Engineer: The target is a TerB family tellurite resistance protein from Myxococcota: MSYHRAVTFDDLEEGERIALMGLVRLMVHVDGEFSREEVQALSGLARDLGAARFWASMSEVQTMEVGDLTAIVGEVARPEIREWMYGVLLGIAAVDGIADGESELLGWLMDAWSLGD

The starting nanobody, numbered sequentially along its chain, is: QVQLVESGGGLVQAGGSLRLSCAASGNDFLILSGGWYRQTPGSQRELVATIRAFFTNSAGNTNYVDSVKGRFTISGDNAKNTVYLQMSSLKPEDTAVYYCNLPLLTLEGGDPEDYWGQGTQVTVSS

Predicted starting complex, target first:
């Protein structure tokens, strides 16, 4: 069994929480529909982070303009959080094959955070 | 529908400078990258410069066609949803219609959509 503890919202800075939730929102809308596997992955993530705060945070970002994500993502500075968050998003996208829009978003994020250098 | 507003073209003497701007209307999208292309009559549109990951706290990742390296600089300002092309040491062979290109990701779903400006004429006289 993994020796890592699950990340919770208490482990995240405010900007990191908003970045995660905004990116999850964008990712699940990218192909116009999302699968039962993606719904299950979101439910698992919500459980790990803290379900009540997860759904409240999702409601909070519903009014955020997508263009605001660029600045918010740029403020996520901690390398371990960048790597963790990228892995979470990749895991959601990969459960039933990565759609082209999901691939473009992940590539954009990789460039923004200099991952894979 | 998102519209791109290009500006900054015109007539300039050889050796002069121009700054092109390309601003995307609204803010309900993620700009994945930016690019400038140019076209002369009778030719296909050709790449001039591209930029990726242009955050306010990052210089971005840029690429240029060889003929403009050292003379042109592409940059972005995400707060203004704007991509720029600073053109210096202009030559008559830079004369063309310049087009900006922005691939955008939205909540509408589907693949990113490529948006293009209407083009702006740059004329460099001897």
């Amino acid at each position: 069994m993994s020796y890592h503890r699950a990340v919770t919202f208490d482990d995240l800075e405010e900007g990191e929480r908003i970045a995660l939730m905004g990116l999850v929102r964008l990712m699940v809308h990218v192909d116009g529909e999302f699968s039962r596997e993606e719904v299950q992955a979101l439910s698992g993530l919500a459980r790990d982070l803290g379900a009540a705060r997860f759904w409240a945070s999702m409601s909070e970002v519903q009014t955020m303009e997508v263009g605001d994500l660029t600045a918010i993502v740029g403020e996520v500075a901690r390398p371990e959080i960048r790597e963790w968050m990228y892995g979470v998003l990749l895991g959601i996208a990969a459960v039933d094959g990565i759609a082209d829009g999901e691939s473009e978003l992940l590539g954009w994020l990789m460039d923004a955070w200099s991952l894979g250098d | 529908q998102v519209q791109l507003v290009e500006s900054g073209g015109g007539l300039v003497q050889a050796g002069g400078s121009l700054r092109l701007s390309c601003a995307a209307s609204g803010n309900d999208f993620l700009i994945l990258s930016g690019g400038w292309y140019r076209q002369t009559p009778g030719s296909q549109r050709e790449l001039v410069a591209t930029i990726r990951a242009f955050f306010t706290n990052s210089a971005g990742n840029t690429n240029y066609v060889d003929s403009v390296k050292g003379r042109f600089t592409i940059s972005g300002d995400n707060a203004k949803n704007t991509v720029y092309l600073q053109m210096s040491s202009l030559k008559p062979e830079d004369t063309a219609v310049y087009y900006c290109n922005l691939p955008l990701l939205t909540l509408e779903g589907g693949d990113p959509e490529d948006y293009w400006g209407q083009g702006t004429q740059v004329t460099v006289s001897s």

All structures and binding effects here are computed predictions, not measurements.

The first round is Phe29→Ser in the binder's CDR1, where the backbone hydrogen-bonds to that of target Gly67. What happens?

Analyst: Predicted affinity is lower, and no reliable pose emerges. Serine could make the same backbone bond, so that contact doesn't explain the loss.

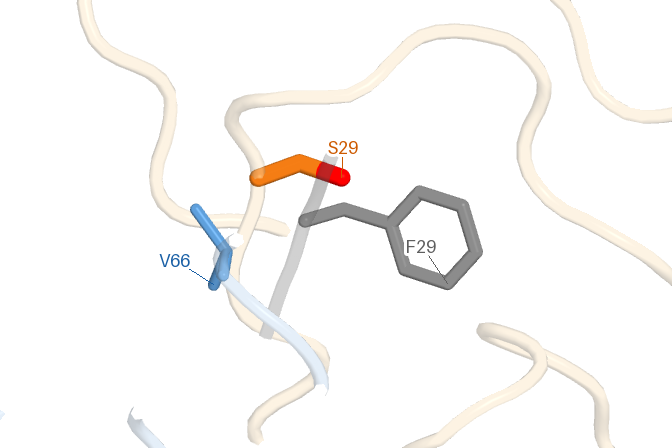
Phe29→Ser near target Val66, with the old side chain gray, the new one orange and target residues blue. Throughout, dashed lines are the polar contacts of just the one model drawn; some don't hold up in repeat predictions, and the text doesn't count them.

Engineer: Back on the starting design, what about Phe54→Pro + Phe55→Leu in CDR2? Phe54 has no stable contact, while Phe55 rests against target Thr70, Trp108 and Ala112.

Analyst: The modelled interface improves, making this the best design so far. Pro54 has no lasting partner, Leu55 keeps only Ala112, and binder Leu30 loses target Leu26. Proline may favor a useful loop shape, but neither swap can be credited alone.

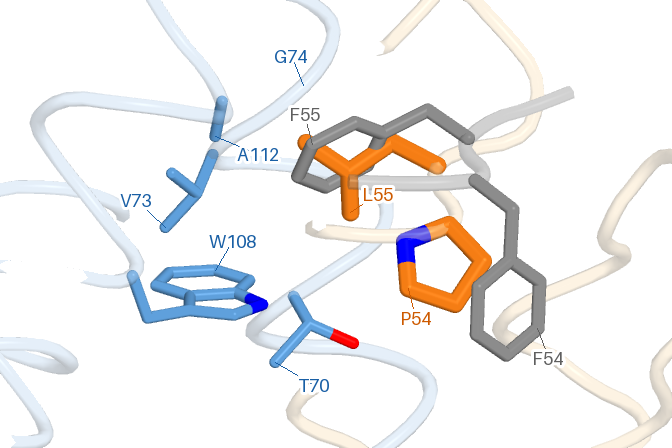
Phe54→Pro + Phe55→Leu with target Thr70, Trp108 and Ala112.

Engineer: Building on that, Leu55→Phe + Pro112→Val? Leu55 touches target Ala112, and Pro112 in CDR3 lies against target Glu104.

Analyst: That ranks far lower. Phe55 reaches target Gly74, Trp108 and Ala112, and Val112 still meets Glu104. Losing proline's rigidity could matter, though the two effects can't be separated.

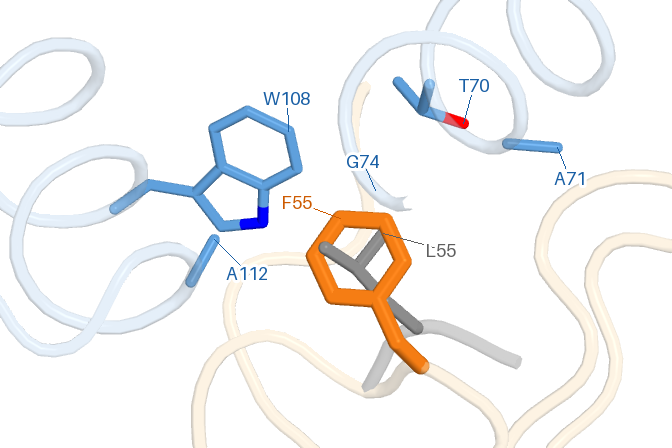
Leu55→Phe with target Gly74, Trp108 and Ala112.

Engineer: How does Asp28→Tyr + Leu32→Tyr fare in CDR1? Asp28 grazes target Val66, and Leu32 sits against target Trp108.

Analyst: It brings a large predicted loss, with no dependable pose. Either ring might be too bulky for its site.

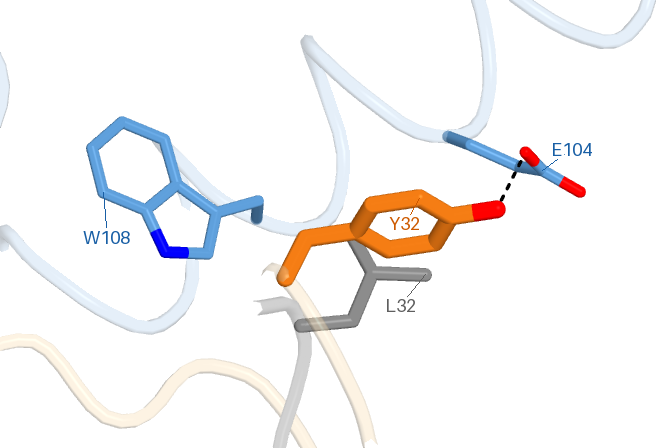
Leu32→Tyr with target Glu104 and Trp108.

Engineer: And Leu32→Trp alone, changing that same contact with target Trp108?

Analyst: Predicted affinity is much lower. The binder can't be placed with confidence, perhaps because a double ring doesn't fit where leucine does.

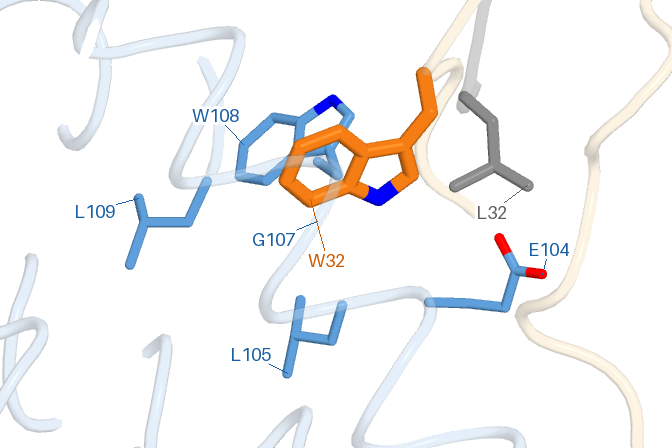
Leu32→Trp laid onto the earlier design's pose, with target Glu104, Leu105 and Trp108.

Engineer: Next is Asn57→His + Leu105→Val. Asn57 in CDR2 brushes target Gly74, while binder Leu105 in CDR3 nestles against the target's Val30, Glu104 and Leu105.

Analyst: The modelled interface deteriorates sharply. His57 skims target Glu75, and Val105 retains only Val30. The shorter valine plausibly leaves a hydrophobic patch underfilled, but histidine may contribute too.

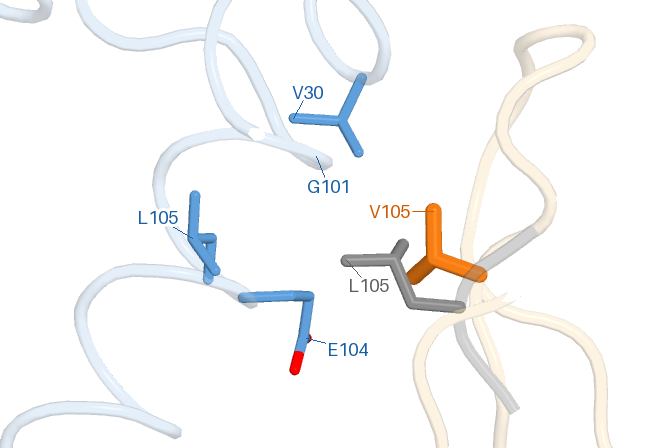
Binder Leu105→Val with target Val30, Glu104 and Leu105.

Engineer: What does Leu32→His do, where leucine meets target Trp108?

Analyst: It ranks far lower and has no trustworthy pose. A polar ring is probably a poor substitute for leucine against tryptophan.

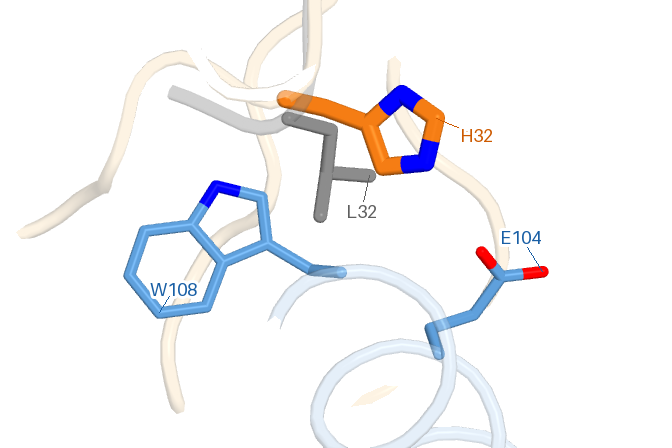
Leu32→His with target Glu104 and Trp108.

Engineer: In CDR3, Gly110 now only lightly contacts target Val30 and Gly101. What about Gly110→Gln?

Analyst: The predicted loss is large. Glutamine brushes those two plus target Asp31 and Gly32, gaining nothing firm. The loop may need glycine's small size or backbone freedom.

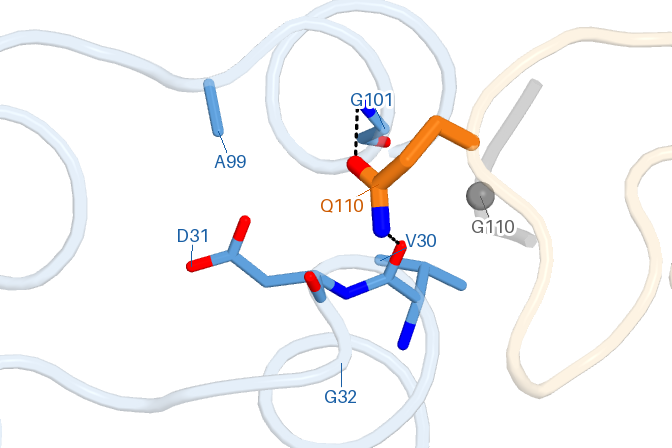
Gly110→Gln with target Val30, Asp31, Gly32 and Gly101.

Engineer: And Leu32→Phe, again replacing the leucine beside target Trp108?

Analyst: Predicted affinity is far lower, and the pose is uncertain. Phenylalanine is hydrophobic, yet fares like the other rings tried here, suggesting that leucine's branched shape matters.

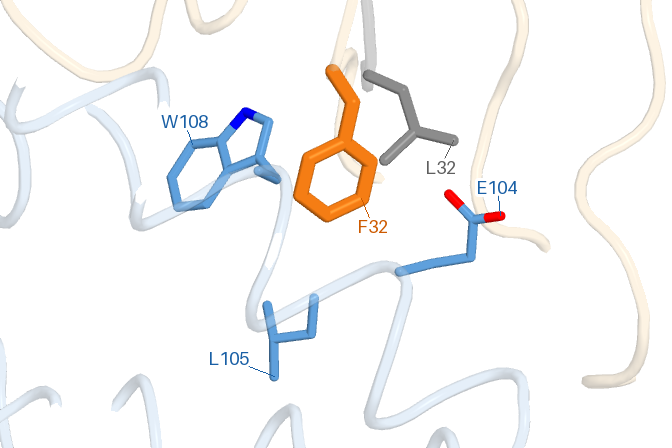
Leu32→Phe laid onto the earlier design's pose, with target Glu104, Leu105 and Trp108.

Engineer: Leu30 in CDR1 also leans on target Trp108. How does Leu30→Gln do?

Analyst: It ranks much lower, without a reliable pose. A polar amide is likely costly to bury on this hydrophobic surface.

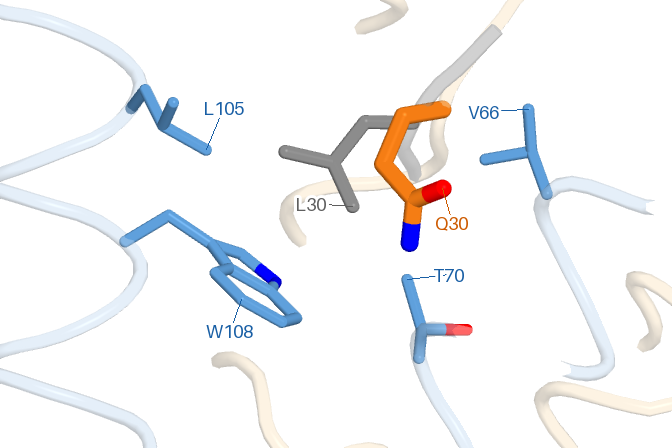
Leu30→Gln laid onto the earlier design's pose, with target Val66, Thr70 and Trp108.

Engineer: What about Ser58→Trp in CDR2? The serine hydrogen-bonds to the backbone of target Ala112.

Analyst: A large predicted loss follows, and no convincing placement emerges. The swap removes the hydroxyl and adds considerable bulk, and either could be responsible.

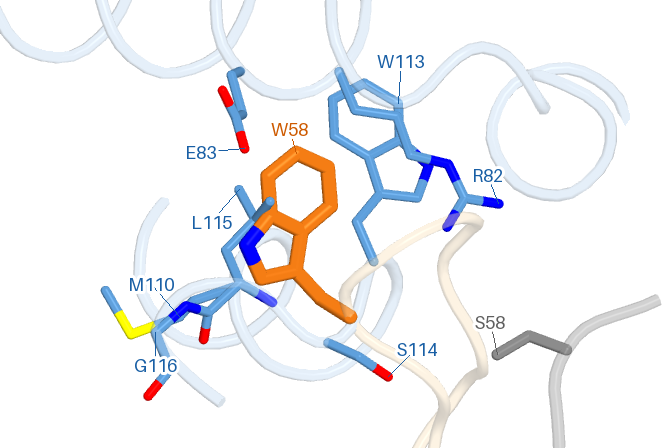
Ser58→Trp laid onto the earlier design's pose, with target Trp113, Ser114 and Leu115.

Engineer: And Leu55→Asn, where the leucine rests on target Ala112?

Analyst: The modelled interface deteriorates. Asparagine only grazes target Gly74 and Ala112. Since it is similar in size to leucine, nonpolar character seems to count here.

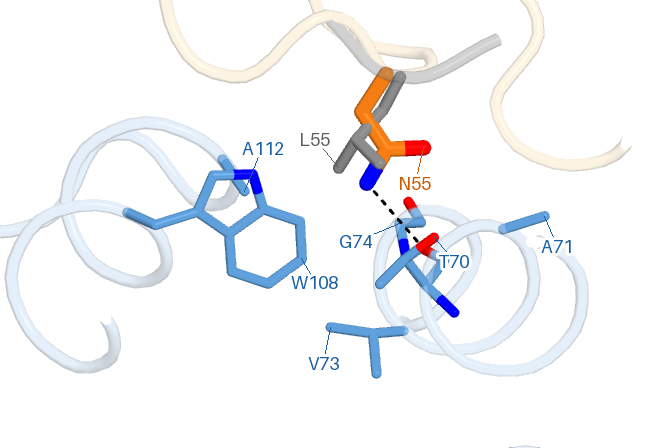
Leu55→Asn with target Gly74, Trp108 and Ala112.

Engineer: What comes of Leu30→Phe, at its contact with target Trp108?

Analyst: Predicted affinity is much lower, with the pose unresolved. Taken with glutamine, this suggests the site needs both leucine's shape and its hydrophobicity.

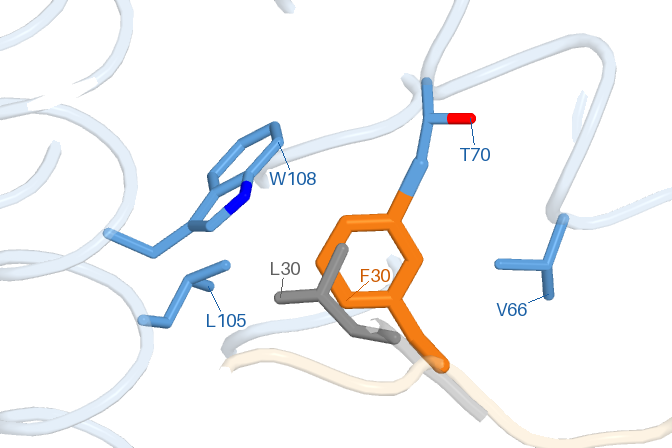
Leu30→Phe laid onto the earlier design's pose, with target Val66, Thr70 and Trp108.

Engineer: Pro103 in CDR3 has no consistent target contact. How does Pro103→Arg fare?

Analyst: It gives a predicted gain and joins the best design so far. Arginine just reaches target Glu104, so attraction between opposite charges is a plausible reason, though the contact is marginal.

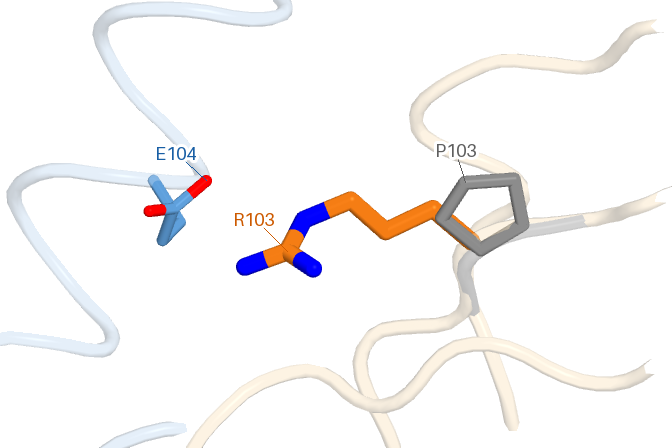
Pro103→Arg with target Glu104.

Engineer: Next is Asp111→Gly in the binder's CDR3. This aspartate sits near target Asp100, which is also negative.

Analyst: Predicted affinity is higher, and this becomes the best design so far. Gly111 forms a backbone-to-backbone hydrogen bond with target Val30. Binder Asn27 gains packing and a backbone bond with target Gly67, plus a hydrogen bond to target Asp68, while framework Asn78 loses target Ala71. Relieving the repulsion probably helps, and glycine may let the loop settle.

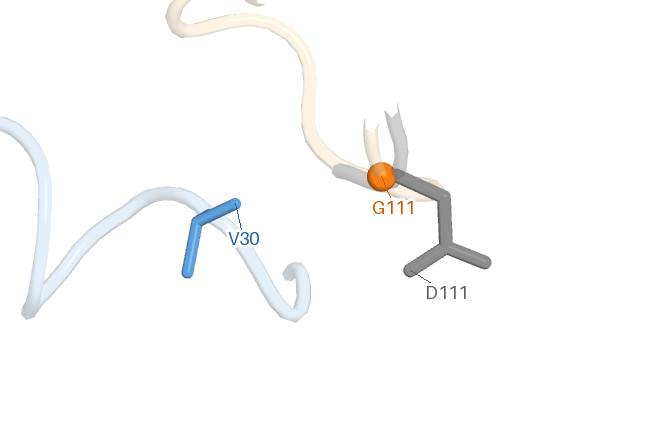
Binder Asp111→Gly near target Val30, with the old binder laid onto the new pose.

Engineer: From there, Asn27→Tyr in CDR1? Asn27 hydrogen-bonds to target Glu65 and Asp68, and lies against Gly67, sharing a backbone bond with it.

Analyst: That ranks lower. Tyr27 holds no stable contact. Binder Leu55 picks up target Gly74, while binder Pro112 loses target Gly101. The missing hydrogen bonds are the likely cost.

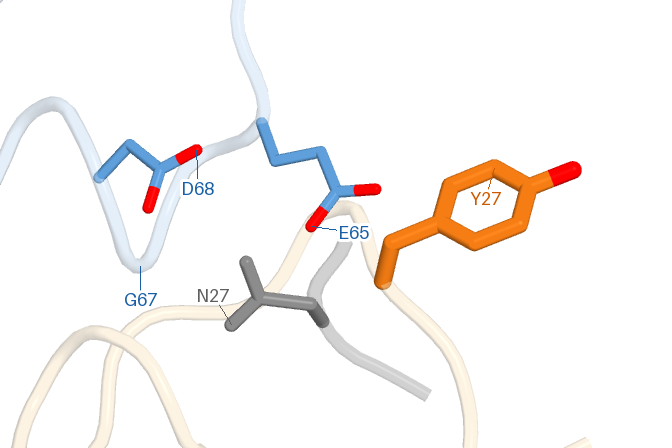
Asn27→Tyr with target Glu65, Gly67 and Asp68.

Engineer: And Asn27→Glu, starting from those same bonds?

Analyst: The modelled interface deteriorates. Glu27 finds no steady partner, although binder Asp28 now meets target Glu65 and Val66, and binder Leu55 meets target Thr70. As with tyrosine, the lost bonds probably matter, and the acidic patch may also repel glutamate.

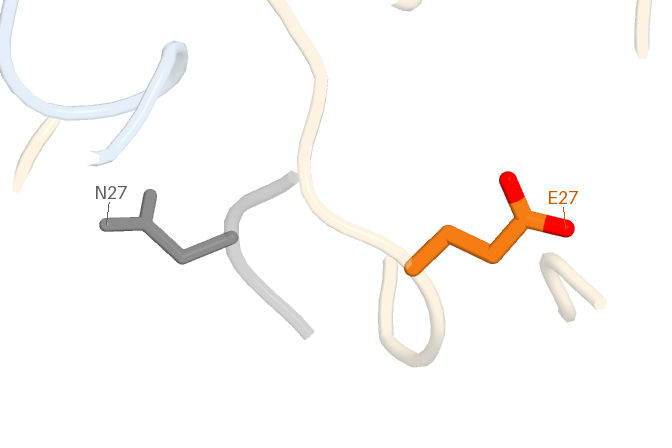
Asn27→Glu, with the old binder laid onto the new pose.

Engineer: What about Asp28→Trp next door? The aspartate only skims target Glu65 and Val66.

Analyst: There is a large predicted loss. Tryptophan settles against Val66, but binder Asn27 loses its bond to Glu65 and its packing and backbone bond with target Gly67. The ring seems to gain its contact at its neighbor's expense.

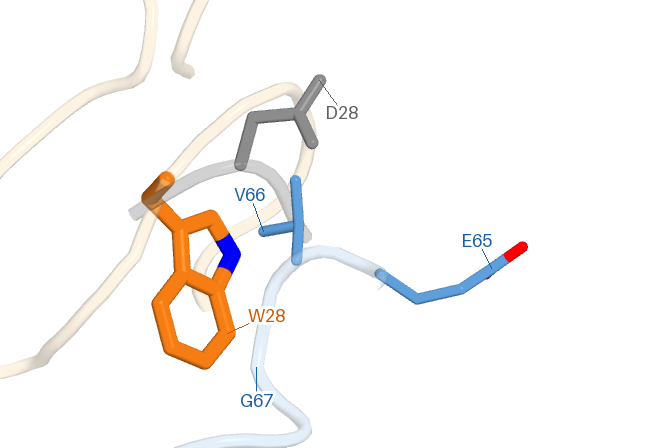
Asp28→Trp with target Glu65, Val66 and Gly67.

Engineer: Which design is best overall?

Analyst: The one carrying Phe54→Pro + Phe55→Leu + Pro103→Arg + Asp111→Gly. It ranks far higher than the start, and its confidently predicted interface includes a salt bridge from binder Arg103 to target Glu104. Its sequence is: QVQLVESGGGLVQAGGSLRLSCAASGNDFLILSGGWYRQTPGSQRELVATIRAPLTNSAGNTNYVDSVKGRFTISGDNAKNTVYLQMSSLKPEDTAVYYCNLRLLTLEGGGPEDYWGQGTQVTVSS

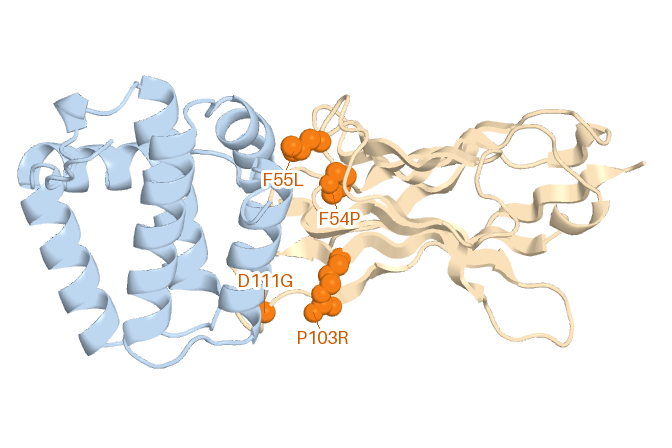
The whole final complex, with the target pale blue, the binder pale orange and side chains that differ from the start as orange spheres.

Engineer: So what does this target want from a binder?

Analyst: The predictions favor aliphatic side chains on its hydrophobic helical surface: binder Leu30 and Leu32 against target Trp108, and Leu55 against target Ala112. Binder Leu105 covers target Val30 and Leu105, and binder Pro112 meets target Gly101 and Glu104, though neither is changed alone. Binder Leu107, against target His29 and Val66, is untested.

Around that core, they favor partners for the target's acids: binder Asn27 hydrogen-bonding to Glu65 and Asp68, Arg103 pairing with Glu104, and the untested Arg52 pairing with target Asp111. Small residues are preferred at binder positions 58, 110 and 111, and backbone bonds link binder Phe29, Ile31 and Gly111 to target Gly67, Trp108 and Val30, respectively.

On the binder, the predictions argue against rings at 30 or 32, polar replacements at 29, 30 or 55, bulk at 28, 58 or 110, replacing Asn27, and negative charge at 111 beside the target's Asp100.